User: What surface does this antibody Fv cover on its target, an archaeal ribosomal protein L7Ae/L30e/S12e/Gadd45 domain-containing protein?

Target sequence: MTLKDLVEAKKANKISYGINVVLKLAKKKKLGKNSRVFVCRDTREETLKELETAGVEFEVLKNKKDISRELELDFDSEVFLIN

Starting heavy and light chains: VH: QVQLQESGAELVRPGASVKLSCKASGYTSTSFLMNWVKQRPGQGLEWIGNILHFFGRTNYNQKFKDKATLTVDKSSNTAYIQLSSPTSEDSAVYYCTRLVQFYLYWGQGTTLTVSA VL: DIQLTQSPALMSASPGEKVTMTCSASSSVSDVYWYQQKPRSSPKPWIYLTSDLASGVPARFSGSGSGTSYSLTISSMEAEDAATYYCQQISSDPSTFGGGTKLELK

Structure prediction before any mutation:
Amino acid sequence: MTLKDLVEAKKANKISYGINVVLKLAKKKKLGKNSRVFVCRDTREETLKELETAGVEFEVLKNKKDISRELELDFDSEVFLIN
Amino acid sequence: QVQLQESGAELVRPGASVKLSCKASGYTSTSFLMNWVKQRPGQGLEWIGNILHFFGRTNYNQKFKDKATLTVDKSSNTAYIQLSSPTSEDSAVYYCTRLVQFYLYWGQGTTLTVSA
Amino acid sequence: DIQLTQSPALMSASPGEKVTMTCSASSSVSDVYWYQQKPRSSPKPWIYLTSDLASGVPARFSGSGSGTSYSLTISSMEAEDAATYYCQQISSDPSTFGGGTKLELK
Repeated sequence: MTLKDLVEAKKANKISYGINVVLKLAKKKKLGKNSRVFVCRDTREETLKELETAGVEFEVLKNKKDISRELELDFDSEVFLIN
Repeated sequence: QVQLQESGAELVRPGASVKLSCKASGYTSTSFLMNWVKQRPGQGLEWIGNILHFFGRTNYNQKFKDKATLTVDKSSNTAYIQLSSPTSEDSAVYYCTRLVQFYLYWGQGTTLTVSA
Repeated sequence: DIQLTQSPALMSASPGEKVTMTCSASSSVSDVYWYQQKPRSSPKPWIYLTSDLASGVPARFSGSGSGTSYSLTISSMEAEDAATYYCQQISSDPSTFGGGTKLELK
């Protein structure tokens, strides 16, 4: 279910990647009820702490390598946003 | 809309373990950080600890480590604080708070009275 | 643990006076949060992220600071501002509160 939504968002070019875009929106209170933030199972503790300190709620995906493979990315990301 | 609903006032005898609850509006699959704060009558605010809802990870103020136990029930989006061996020093208002996009939302507080 | 020291513990101000209270941290924090509390009421969020006013807070309030030194300012005291104000840091575990500044109407 969660991965399917992420794959569909990637096909629609609606994924933003990385924690910085998420934190910027959180400071402006622009993560609305339809915004979805995702982290990987192996996301670094430091990254999780930044999200926690910002009060950002998130869903947990598989590990980074699996997600990169499923999304056909040339890179790994720890944080994903569908906004 | 972020809302926190705390359980009702409690009157307990010394030594009778008590468990207070805080139900959060939100999604069962999301992770959020729930804090607990104590305020004795006429006194300041003390942070007790927090629990990360999804992972169950806890951090405690050292002062409360042997007094308070924080838990969550993911299926009901409810956080709990259990107070062991209550004494009159535990008579206070207990607040749950939730951080959302750098803003702390507060529950209405639960008054605990430990009879003399 | 990061200790927050609020000064003064007690102060009075007449209507129209400028009020400034401070919150000093024992080591650097990213931001502080401020709460207003009146007798027999729960604390109300007042200022978050050092300088952003919570919903419904009058524009006469402001917050500032960085590192270890933070302040809350009321540009012109009003009777309804009499309350106890607390600062909090959430950057470092354990989270801590200041001891409060009680502001009375003179």

Advisor: It covers a lysine-rich helix end and loop (Ala26 to Leu31), a second helix (Glu45 to Ala54), and the following loop and strand (Gly55 to Val60). All structures and outcomes here are computed predictions, with no lab measurement. Numbering is sequential along each chain; binder residues are marked heavy or light, and unmarked ones are the target's.

User: The first round makes heavy L99F and F102S. The leucine touches Thr53, Ala54 and Gly55, the phenylalanine Ala26, Lys27 and Ala54. Is predicted binding preserved, improved or reduced?

Advisor: Reduced. The pose shifts, heavy Phe99 touches only Gly55, and heavy Ser102 hydrogen-bonds to the Ala54 and Gly55 backbone. Those bonds may not make up for the lost ring.

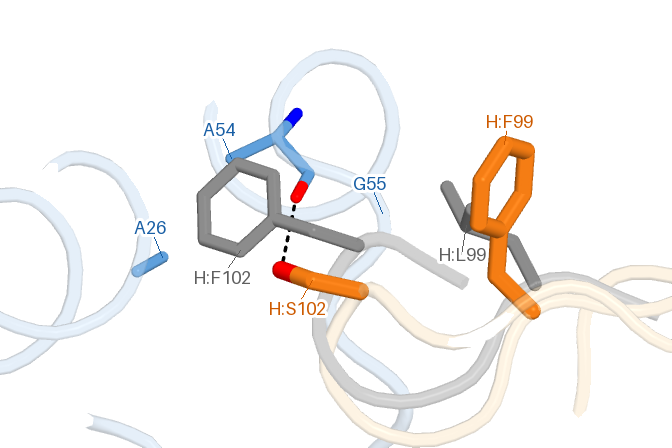
Heavy L99F and F102S near Ala26, Ala54 and Gly55, with old side chains gray, new ones orange and target residues blue. Dashes in these pictures mark polar contacts in a single prediction; the text counts only contacts that most of the models share.

User: Heavy L99H and Q101P replace that leucine and a glutamine that touches Ala26, Lys29 and Leu31 and hydrogen-bonds to the backbone of Lys30, Leu31, Ala54 and Gly55. Is predicted binding lost?

Advisor: Yes, it declines sharply, and the binder cannot be placed reliably. Proline has neither a backbone NH nor a side-chain amide, which may break those bonds.

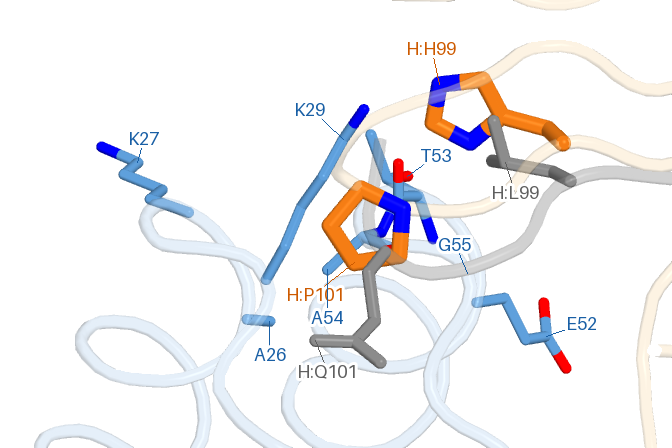
Heavy L99H and Q101P overlaid on the earlier pose near Ala26, Lys29 and Ala54.

User: Heavy L99I replaces the leucine over Thr53 to Gly55, and heavy Y103Q a tyrosine against Lys29. Would they tighten or loosen the modelled grip?

Advisor: Tighten it, and both carry forward in the best design so far. Heavy Ile99 touches just Gly55, heavy Gln103 keeps Lys29, and heavy Leu52 reaches Phe58. Branched isoleucine might steady the CDR-H3 loop, but neither change is tested alone.

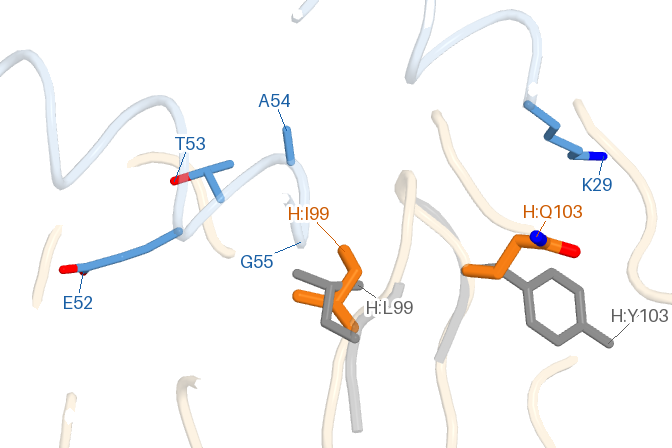
Heavy L99I and Y103Q near Lys29 and Gly55.

User: Heavy F54Y alters a ring on Val60, and heavy F102V the ring on Ala26, Lys27 and Ala54. Is that a predicted gain or loss?

Advisor: A large loss. Heavy Tyr54 adds a hydrogen bond to Arg41, but heavy Val102 only bonds backbone to backbone with Gly55, and heavy Gln101 lets go of Ala26 and Ala54. Valine may be too short to bridge the helices.

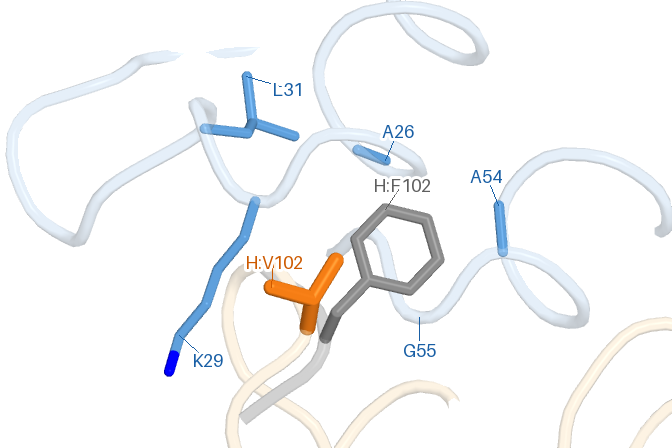
Heavy F102V near Ala26, Ala54 and Gly55.

User: Heavy V100Q replaces a valine grazing Ala54 and Gly55, and light D93G an aspartate salt-bridged to Lys49. Would predicted binding differ from the best design so far?

Advisor: Yes, it is stronger, and both changes stay. Heavy Gln100 merely brushes Ala54, Gly55 and Glu57, and light Gly93 makes no lasting contact. However, heavy Ser29 gains Glu57, heavy Ser31 bonds to the Phe58 backbone, and light Leu49 meets Lys27. The benefit may be indirect.

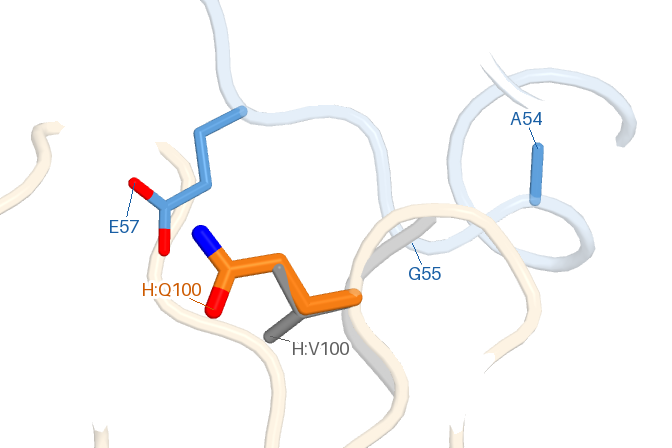
Heavy V100Q near Ala54, Gly55 and Glu57.

User: Heavy Leu52 now rests on Glu52, and heavy Ile99 on Gly55. Do heavy L52Q and I99L preserve, improve or reduce predicted binding?

Advisor: They reduce it. Heavy Leu99 adds Thr53, but heavy Gln52 only skims Glu52 and Phe58. Heavy Thr30 loses its bond to Phe58 and light Leu49 leaves Lys27, which may outweigh the addition.

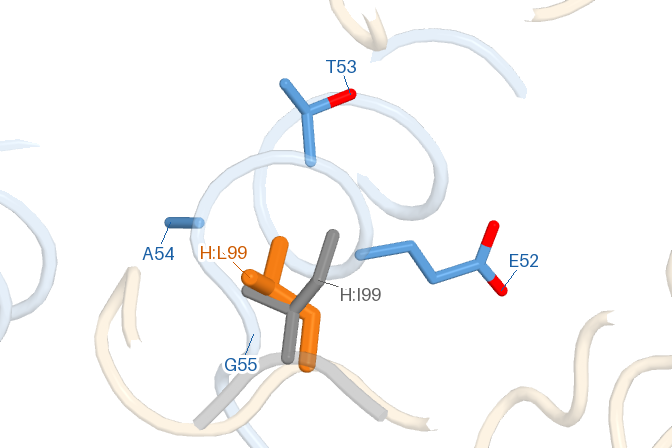
Heavy I99L near Thr53 and Gly55.

User: Heavy I99L, over Gly55, now comes with heavy Q101N, shortening the glutamine bonded to the Lys30 and Leu31 backbone. Is predicted binding lost?

Advisor: Yes, it falls steeply. Heavy Leu99 adds Ala54, but heavy Asn101 loses Lys29 and both those bonds. Being one carbon shorter, it probably reaches that loop poorly.

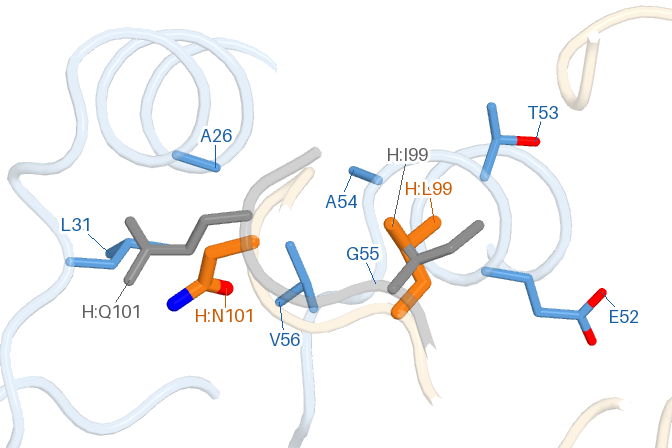
Heavy I99L and Q101N near Ala26, Leu31 and Gly55.

User: What about heavy I99L, again over Gly55, with light G93S, where glycine has no stable contact? Is the modelled grip tighter or looser?

Advisor: Looser. Heavy Leu99 covers Thr53, Ala54 and Gly55, while light Ser93 stays unengaged. The contacts don't explain the drop.

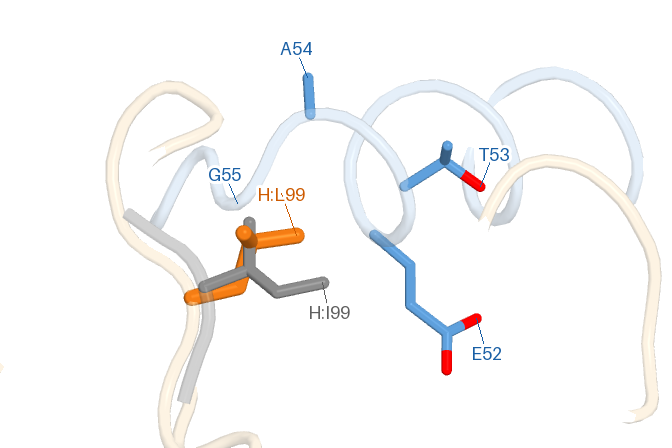
Heavy I99L beside Thr53, Ala54 and Gly55.

User: Heavy S29T changes a serine against Glu57, and heavy Q101N the glutamine reaching Lys29 to Leu31. A predicted gain or loss?

Advisor: A substantial loss. Heavy Thr29 leaves Glu57, and heavy Gln103 leaves Lys29. Heavy Asn101 holds Leu31 but misses Ala26, Lys29 and Lys30, again suggesting too little reach.

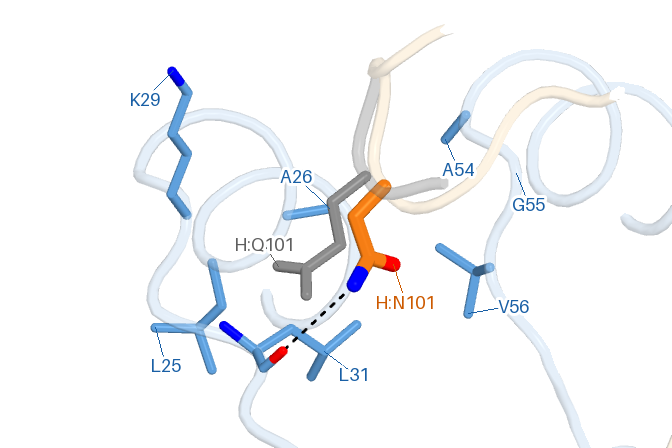
Heavy Q101N near Ala26, Lys29 and Leu31.

User: Heavy R57T replaces an arginine salt-bridged to Glu45 and Glu52, alongside heavy Q101N at the Lys29 to Leu31 loop. Does predicted binding differ?

Advisor: Yes, it is much weaker. Heavy Thr57 holds neither glutamate, and heavy Asn101 loses that loop. Two polar anchors seem to go at once.

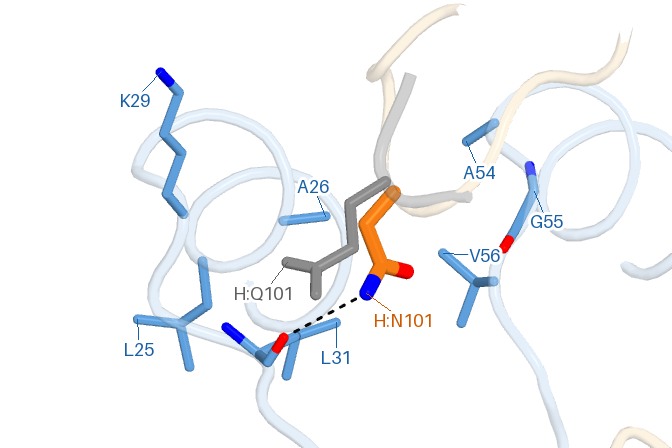
Heavy Q101N near Ala26, Leu31 and Ala54.

User: This round pairs heavy L52Q, against Glu52, with light G93S, at the unengaged glycine. Is predicted binding preserved, improved or reduced?

Advisor: Reduced. Heavy Gln52 keeps Glu52 and light Ser93 finds no steady partner. As in the earlier heavy L52Q round, heavy Thr30 releases Phe58 and light Leu49 releases Lys27, so leucine may help seat the binder.

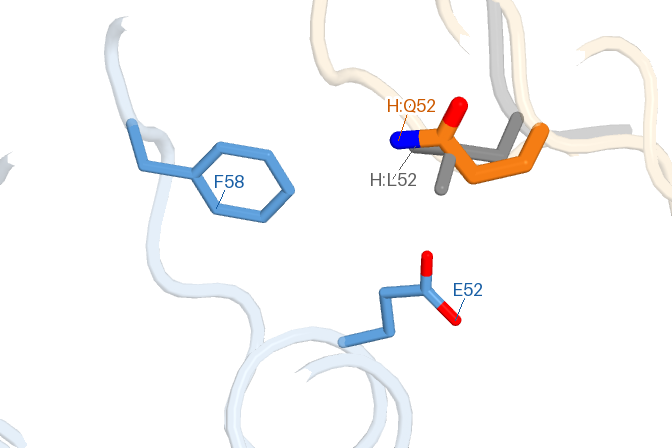
Heavy L52Q near Glu52 and Phe58.

User: Heavy F54N replaces the ring on Val60, and heavy R57E the arginine paired with Glu45 and Glu52. Is predicted binding lost?

Advisor: Yes, it drops severely, leaving no trustworthy placement. Glutamate probably repels the acidic helix, while asparagine offers Val60 little nonpolar surface.

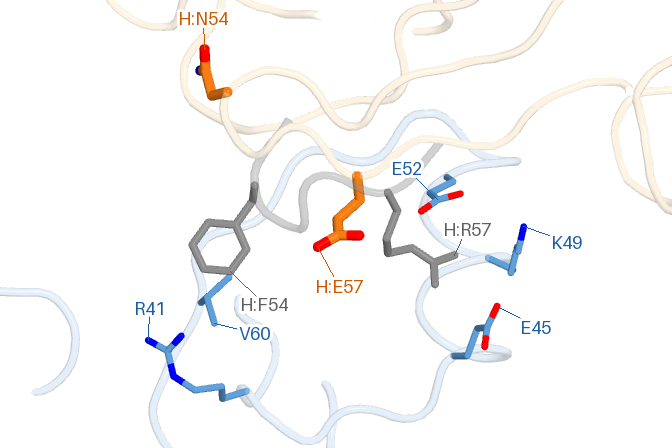
Heavy F54N and R57E overlaid on the earlier pose near Glu45, Glu52 and Val60.

User: Heavy L52Y enlarges the leucine on Glu52, and heavy F102D replaces the ring on Ala26, Lys27, Thr53 and Ala54. Would they tighten or loosen the modelled grip?

Advisor: Loosen it greatly, and the binder's position becomes uncertain. Aspartate may be costly to bury against alanines despite the nearby lysines, and tyrosine could crowd the helix.

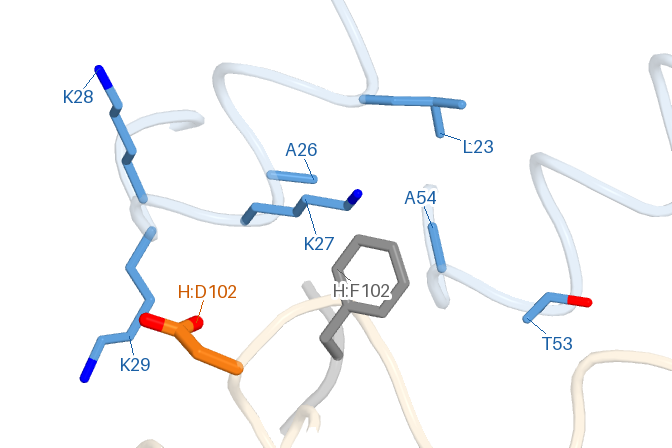
Heavy F102D overlaid on the earlier pose near Ala26, Lys27 and Ala54.

User: Heavy Y27E replaces a tyrosine on Glu57, and heavy R57A the arginine bridging Glu45 and Glu52. Gain or loss, as predicted?

Advisor: A loss. Neither new residue keeps a stable contact. Alanine cannot form salt bridges, and heavy Glu27 may be repelled by Glu57.

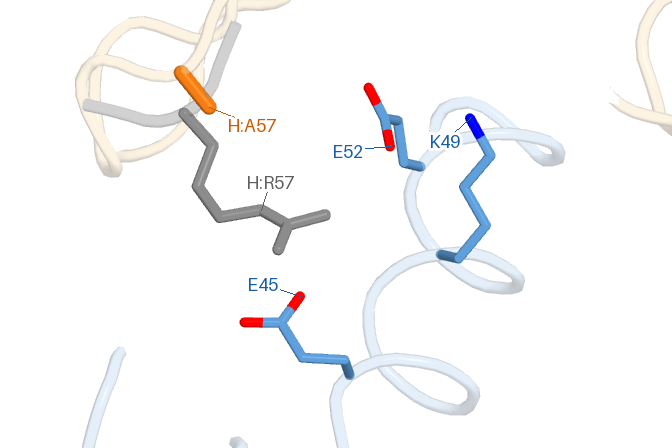
Heavy R57A near Glu45 and Glu52.

User: Heavy R57K puts lysine by those two glutamates, and heavy Q100T replaces the glutamine brushing Ala54, Gly55 and Glu57. Would predicted binding differ?

Advisor: Yes, it is far weaker. The pose moves, heavy Thr100 lies against Glu57, and heavy Lys57 salt-bridges only Glu52. Arginine's broader head may span both glutamates better, though threonine could also be responsible.

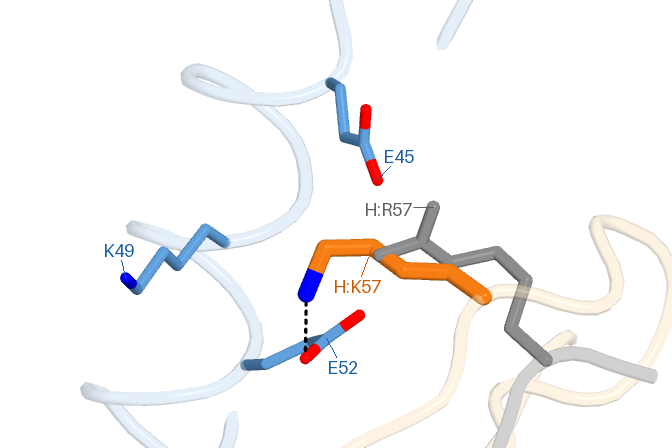
Heavy R57K near Glu45 and Glu52.

User: Heavy S29R changes the serine on Glu57, and heavy F55Y a ring against Leu48, Phe58 and Val60. Is predicted binding preserved, improved or reduced?

Advisor: Reduced. Heavy Arg29 forms no lasting pair with Glu57, and heavy Tyr55 keeps only Val60. Its hydroxyl may suit this hydrophobic patch poorly.

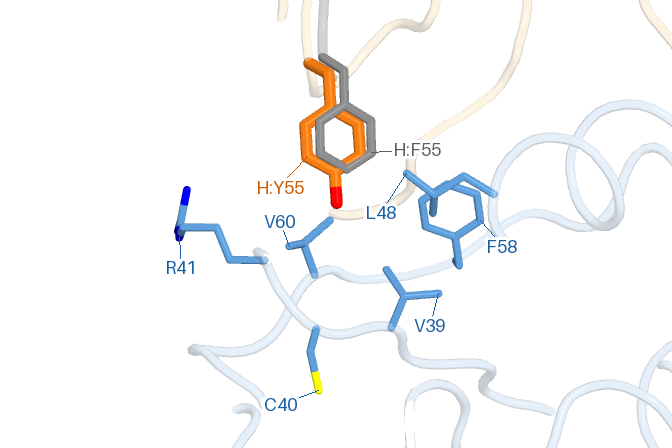
Heavy F55Y near Leu48, Phe58 and Val60.

User: Heavy S31N replaces a serine bonded to the Phe58 backbone, with heavy Q100T at the glutamine skimming Ala54, Gly55 and Glu57. Is predicted binding lost?

Advisor: Yes, it declines markedly. Heavy Asn31 bonds to Phe58 through its backbone instead, and heavy Thr100 meets Glu57. Both heavy Q100T rounds shift the pose and detach heavy Ser29 and Thr30, so threonine may reshape CDR-H3.

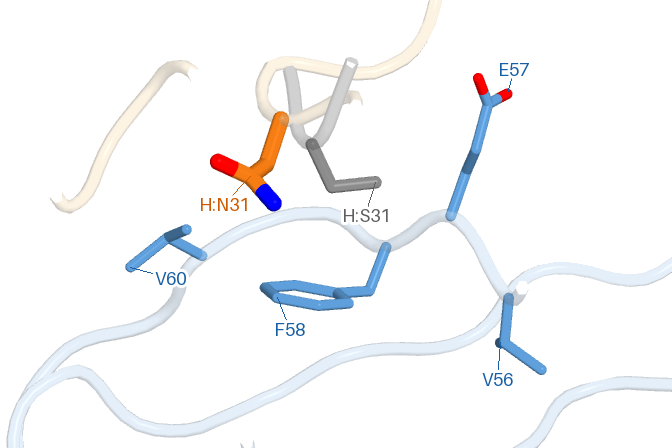
Heavy S31N near Glu57 and Phe58.

User: Heavy R98K replaces an arginine salt-bridged to Glu57, and heavy Q100H that same lightly touching glutamine. Is the modelled grip tighter or looser?

Advisor: Looser. Heavy Lys98 keeps the salt bridge and heavy His100 hydrogen-bonds to Glu57, though light Leu49 loses Lys27. The contacts offer no clear explanation.

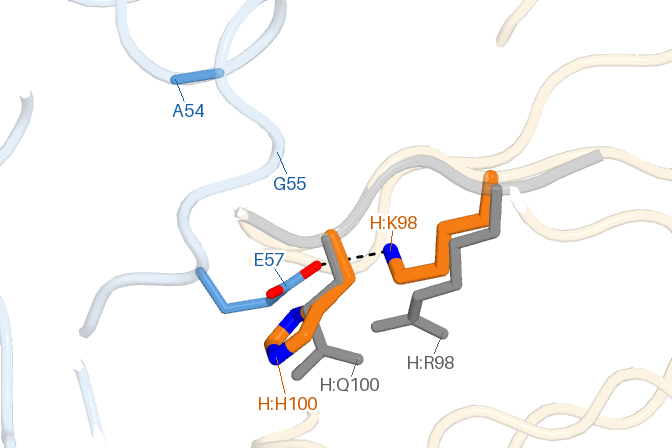
Heavy R98K and Q100H near Gly55 and Glu57.

User: Which design is best overall, and what does this target want?

Advisor: The best carries heavy L99I, V100Q and Y103Q with light D93G. It is predicted to bind far better than the start, with moderate confidence in its interface.

Final sequences: VH: QVQLQESGAELVRPGASVKLSCKASGYTSTSFLMNWVKQRPGQGLEWIGNILHFFGRTNYNQKFKDKATLTVDKSSNTAYIQLSSPTSEDSAVYYCTRIQQFQLYWGQGTTLTVSA VL: DIQLTQSPALMSASPGEKVTMTCSASSSVSDVYWYQQKPRSSPKPWIYLTSDLASGVPARFSGSGSGTSYSLTISSMEAEDAATYYCQQISSGPSTFGGGTKLELK

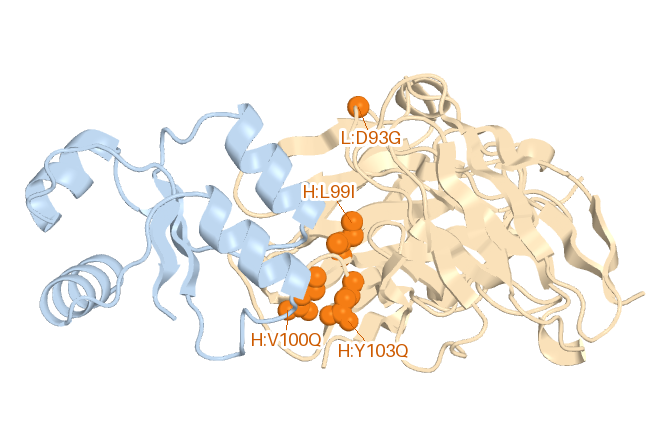
The final complex, target pale blue and binder pale orange, with changed side chains as orange spheres.

Because changes come in pairs, preferences at single positions are inferences. The predictions favor heavy Gln101, long enough to hydrogen-bond to the Lys30 and Leu31 backbone, beside an aromatic heavy Phe102 spanning both helices. They favor arginines at heavy 57, for Glu45 and Glu52, and heavy 98, for Glu57. Heavy Phe54 and Phe55 supply nonpolar rings for the Leu48, Phe58 and Val60 patch, with small serines at heavy 29 and 31 along Glu57 and Phe58. Heavy Leu52, Ile99, Gln100 and Gln103 and light Gly93 complete the favored set.

They disfavor shortening heavy 101, removing the ring at heavy 102, threonine at heavy 100, and acids facing the target's glutamates. An added contact does not guarantee better predicted binding, and the salt bridge to Lys49 appears dispensable.